Biochemist: Which surface does this nanobody cover on its target, the iron-sulfur cluster assembly accessory protein from Hyphomicrobiales?

Target: MNFTITPAAEKFVRLMLRADGGATSGFRLAVTPGGCSGLSADIAVLPAPSAGDAIVERNGVRFFLPAESRLLLDGVTIDFADTPAQTGLVFRDPKARSCSSHG

Starting nanobody: EVKLVESGGGLVQPGGSLRLSCAASGGISAVLSAGWYRQTPGKQRDLVADIRFSGGIYYGDSVKGRFTISRDNTKNTVYLQMNSLKPEDTAVYYCARRVVKRRSGTYYVEDYWGQGTQVTVSS

Structural biologist: It covers a helical face including K11, F12, L15, M16 and D20, a strand around I43, and the strands and loop from F80 to T87. Numbering is sequential along each chain rather than by an antibody scheme. Every structure and binding outcome here is computed, not measured.

Biochemist: Does the R52S+F53Y variant retain, exceed or fall short of the starting design's binding?

Structural biologist: It is predicted to fall far short. In CDR2, R52 forms a salt bridge with target D82 and hydrogen bonds with T87 and the T83 backbone, while binder F53 nestles among target K11, F12, L15, F80 and D82. The variant cannot be placed reliably. Serine probably cannot replace arginine's charge and reach, but this pair isolates neither change.

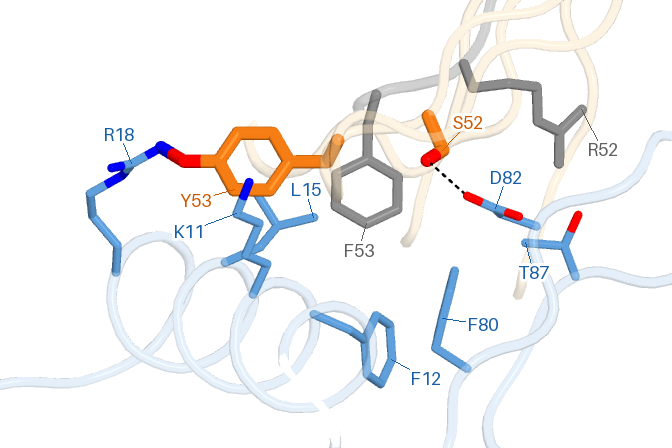
R52S+F53Y near target F12, L15 and D82, with old side chains gray, new ones orange and target residues blue. Only one of the repeated predictions is pictured each time, with dashes for its possible hydrogen bonds; the text goes by what most predictions agree on, which may be fewer bonds.

Biochemist: Is L32W an upgrade?

Structural biologist: No, a predicted downgrade. L32 in CDR1 rests against target F12, F80 and T87, and with tryptophan no dependable pose emerges. The larger ring may overcrowd this mostly hydrophobic spot.

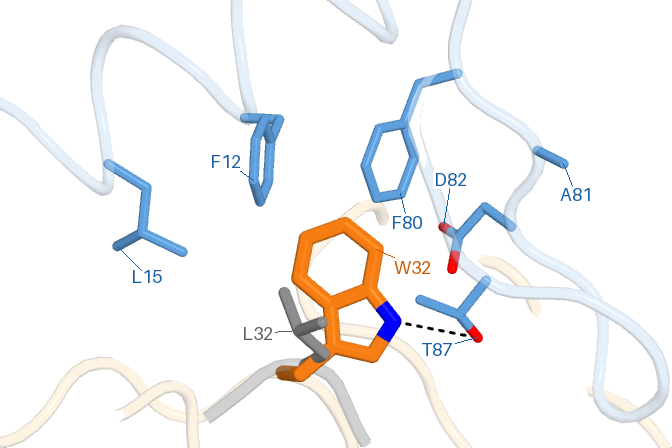
L32W beside target F12, F80 and T87.

Biochemist: Suppose I say V109I would impair recognition of the target. True?

Structural biologist: Not true; modelled recognition improves, and this becomes the running best. V109 in CDR3 has no consistent contact, whereas isoleucine grazes target T87. The extra carbon may help fill a gap, though so light a touch explains little.

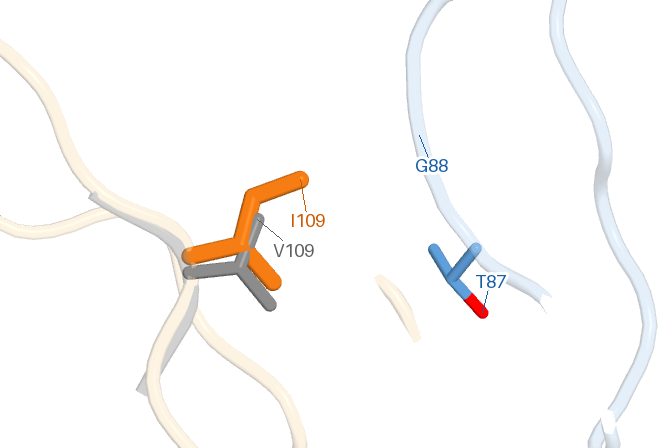
V109I beside target T87 and G88.

Biochemist: Is Y107I a gain-of-affinity change?

Structural biologist: No, predicted affinity is about the same, so it is not kept. Y107 in CDR3 lies against target M16, D20, I43 and A44 and hydrogen-bonds to D20. Isoleucine loses D20 but keeps the others and adds a backbone-to-backbone hydrogen bond with I43, which may compensate.

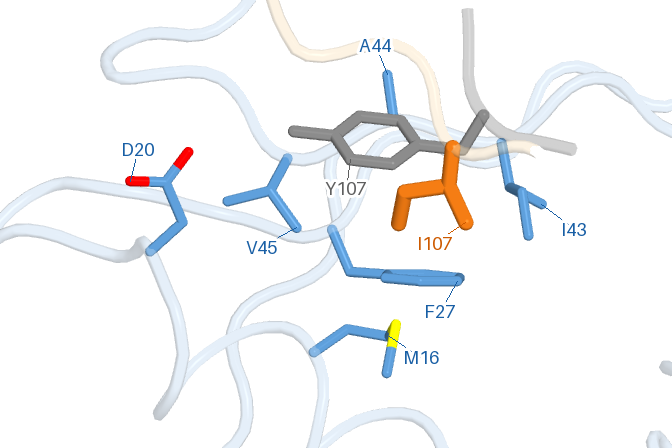
Y107I among target M16, D20, I43 and A44.

Biochemist: Can the S54N+R98N variant out-bind the running best?

Structural biologist: No, it is expected to fall short. In CDR2, N54 preserves serine's hydrogen bond to target D82 and also meets K11. In CDR3, N98 only brushes target T87, where arginine both packs and hydrogen-bonds. That loss may outweigh the gains, including a backbone bond between binder Y107 and target I43, but either change could be responsible.

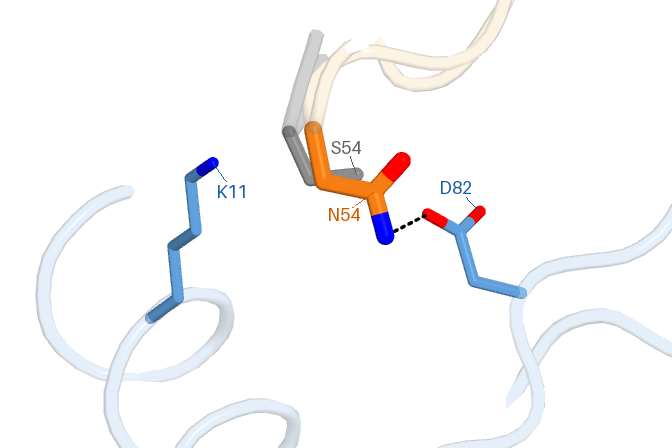
S54N beside target K11 and D82.

Biochemist: Does V100I hurt binding?

Structural biologist: No, computed binding is essentially unchanged, and valine stays. This CDR3 residue touches target M16, and isoleucine reaches F12 too. Meanwhile framework L47 loses contact with target P84, perhaps cancelling the benefit.

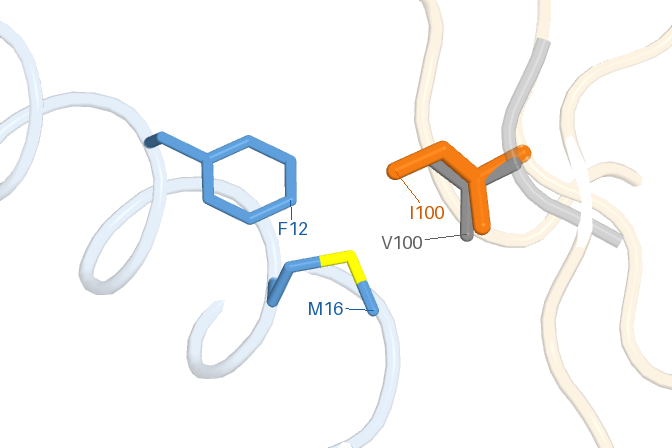
V100I beside target F12 and M16.

Biochemist: Does Y58L+V100W match, exceed or fall short of the running best?

Structural biologist: It falls far short in the prediction, with no trustworthy pose. Y58 in CDR2 ordinarily covers target T83 and P84, and binder V100 meets target M16. Leucine may give up useful flat surface, or tryptophan may crowd the helix.

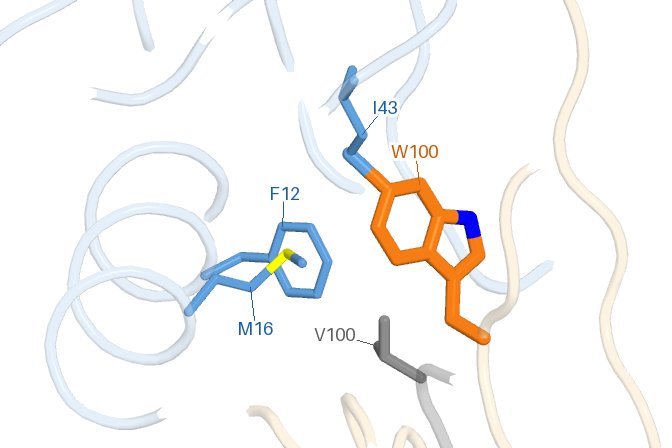
V100W near target F12, M16 and I43.

Biochemist: Is D50N an upgrade?

Structural biologist: No, a large predicted downgrade. D50 in CDR2 sits against target P84, and the variant finds no convincing placement. Asparagine is similar in size, so the charge may matter, but a contact with proline does not explain why.

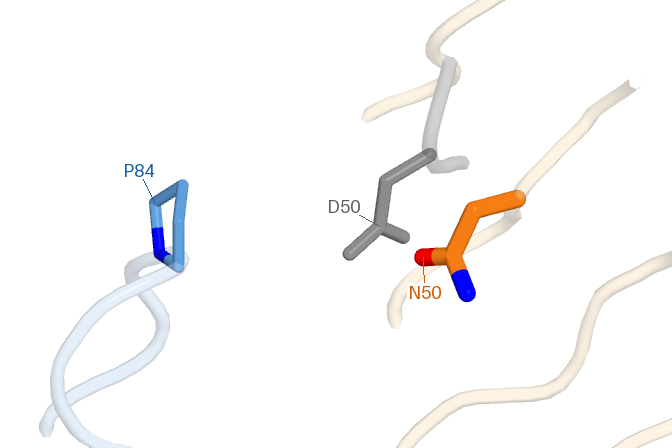
D50N beside target P84.

Biochemist: A30L+R52Y would impair recognition. True?

Structural biologist: True, modelled recognition is badly impaired, and the pose becomes uncertain. A30 in CDR1 fits against target L15, where leucine may be too bulky. Tyrosine cannot reproduce binder R52's salt bridge to target D82. Either could contribute.

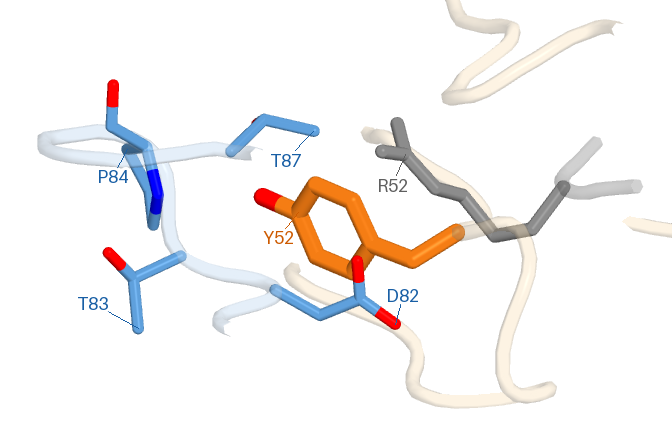
R52Y near target D82, T83, P84 and T87.

Biochemist: Does D50Y+V100E bring a gain in affinity?

Structural biologist: No, it sharply reduces predicted affinity, leaving no reliable complex. A bulky ring replaces the aspartate against target P84, and a charge replaces the valine against hydrophobic M16. Both are plausible mismatches, and their effects cannot be separated.

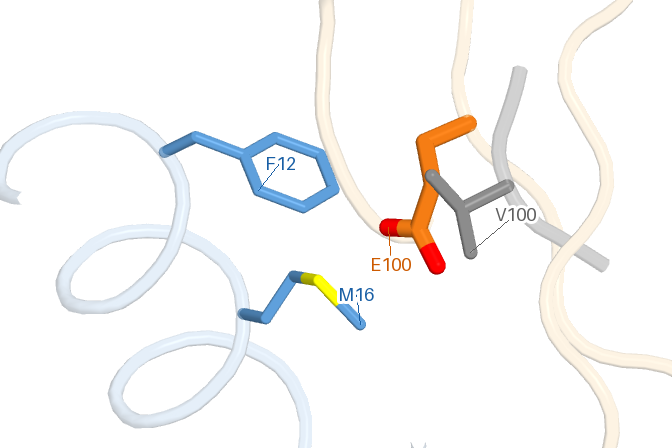
V100E beside target F12 and M16.

Biochemist: Can R52H+R102F out-bind the running best?

Structural biologist: No, it is expected to fall far short, and its placement is unresolved. Binder R52 pairs with target D82, and R102 in CDR3 with target D20. Phenylalanine is uncharged and histidine short and mostly neutral, so lost polar contacts are a possible cause, with each change's share unknown.

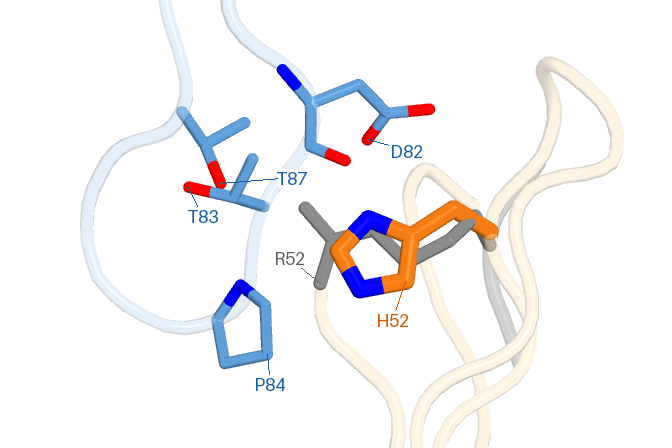
R52H near target D82, T83, P84 and T87.

Biochemist: Does F53Y alone hurt binding?

Structural biologist: No, computed binding is essentially unchanged, and phenylalanine stays. Tyrosine holds none of its contacts around target F12 and F80 steadily. New ones may compensate: binder R98 bonds to target P84's backbone, binder T106 meets target D42, and binder Y107 pairs backbones with target I43. This suggests R52S drives the earlier R52S+F53Y loss, although that variant lacks V109I.

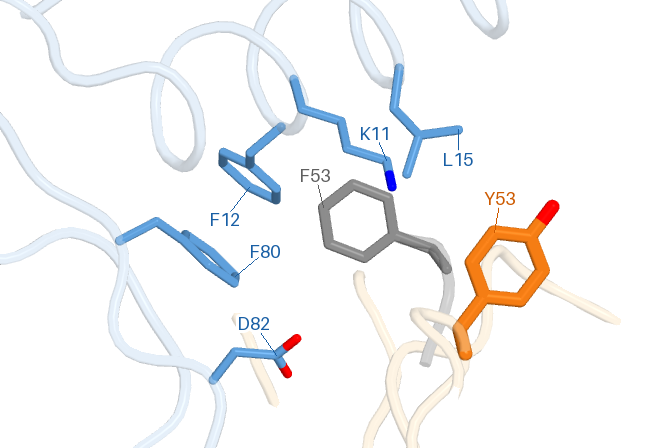
F53Y near target K11, F12, L15, F80 and D82.

Biochemist: Does S29I retain, exceed or fall short of the running best's binding?

Structural biologist: It is predicted to exceed it, and is carried forward with V109I. S29 in CDR1 has no lasting contact, while isoleucine leans on target M16 and D20, plausibly extending nonpolar coverage of the helix. Binder R98 also gains a hydrogen bond to target P84's backbone.

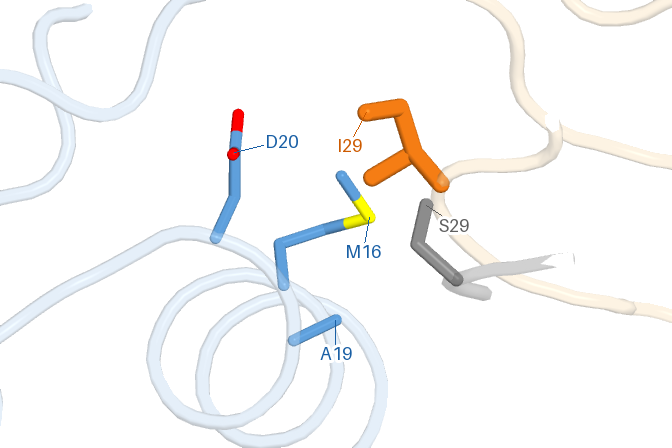
S29I beside target M16, A19 and D20.

Biochemist: On this background, is Y107I an upgrade?

Structural biologist: No, a large computed downgrade. Here tyrosine additionally touches target V45 and hydrogen-bonds to its backbone. Isoleucine keeps only the packing with M16 and V45, losing both hydrogen bonds. Binder I29 gains target A19 and binder I109 gains target F12, but binder L32 loses target T87, and the new R98 bond disappears. Tyrosine apparently carries more of this interface, so a change tolerated on one background can be costly on another.

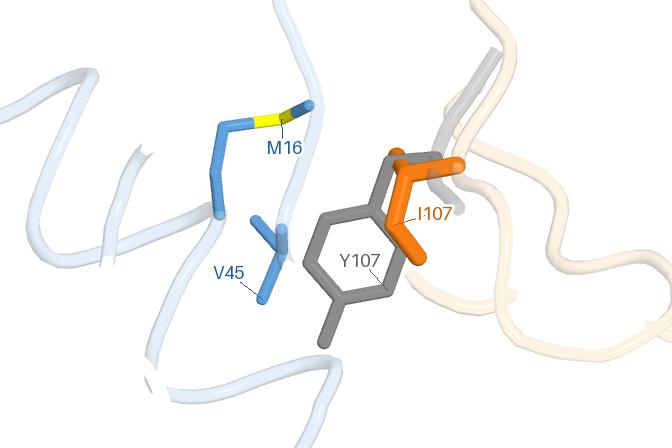
Y107I near target M16 and V45, with the old binder laid onto the new pose.

Biochemist: S54T would impair recognition. True?

Structural biologist: Not true; predicted recognition stays steady, and serine remains. Threonine preserves the hydrogen bond to target D82 and adds packing against K11 and D82, seemingly to little benefit.

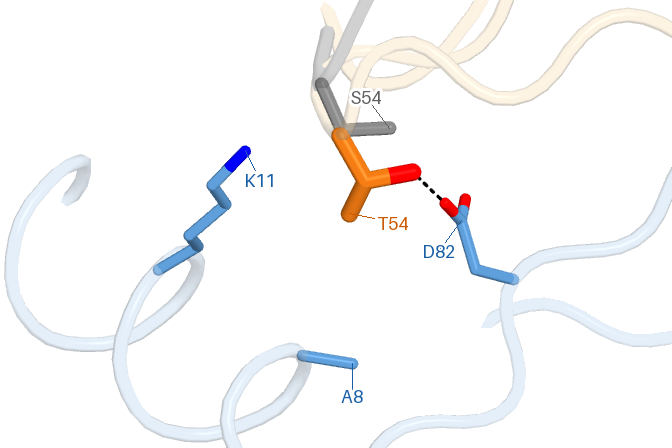
S54T beside target A8, K11 and D82.

Biochemist: Does R98K+R102Q bring a gain in affinity?

Structural biologist: Yes, predicted affinity improves, and both changes are kept. Binder K98 still touches target T87 but lacks arginine's hydrogen bonds to T87 and P84. Binder Q102 gives up the salt bridge to target D20 without finding a steady partner. These losses do not explain the gain, and neither change can be credited alone.

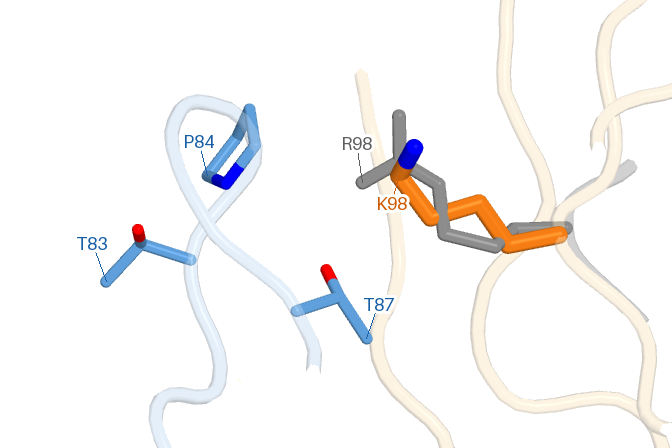
R98K near target T83, P84 and T87.

Biochemist: Which design is best overall?

Structural biologist: The one carrying S29I+R98K+R102Q+V109I. It is predicted to bind far better than the start, with moderate confidence in its interface.

Final nanobody: EVKLVESGGGLVQPGGSLRLSCAASGGIIAVLSAGWYRQTPGKQRDLVADIRFSGGIYYGDSVKGRFTISRDNTKNTVYLQMNSLKPEDTAVYYCARKVVKQRSGTYYIEDYWGQGTQVTVSS

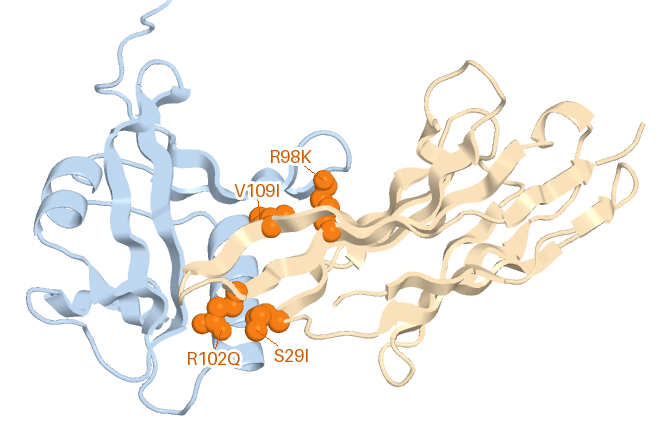
The final complex, with the target pale blue, the binder pale orange and side chains differing from the start as orange spheres.

Biochemist: So what does this target want from a binder?

Structural biologist: The predictions favor hydrophobic coverage around the target helix from binder I29, A30, L32, F53 and valine or isoleucine at 100. Opposite target D82, they favor arginine at 52 and a small hydrogen-bonding residue at 54. Binder D50 and Y58 cover target P84, isoleucine suits 109, and binder Y107 spans the helix and the I43 strand. Lysine at 98 and glutamine at 102 are favored together, so the salt bridge to target D20 appears dispensable.

They disfavor tryptophan at 32, asparagine at 50 and, once I29 is present, isoleucine at 107. Replacing R52, or putting tryptophan or glutamate at 100, also looks risky, though that evidence comes only from paired changes.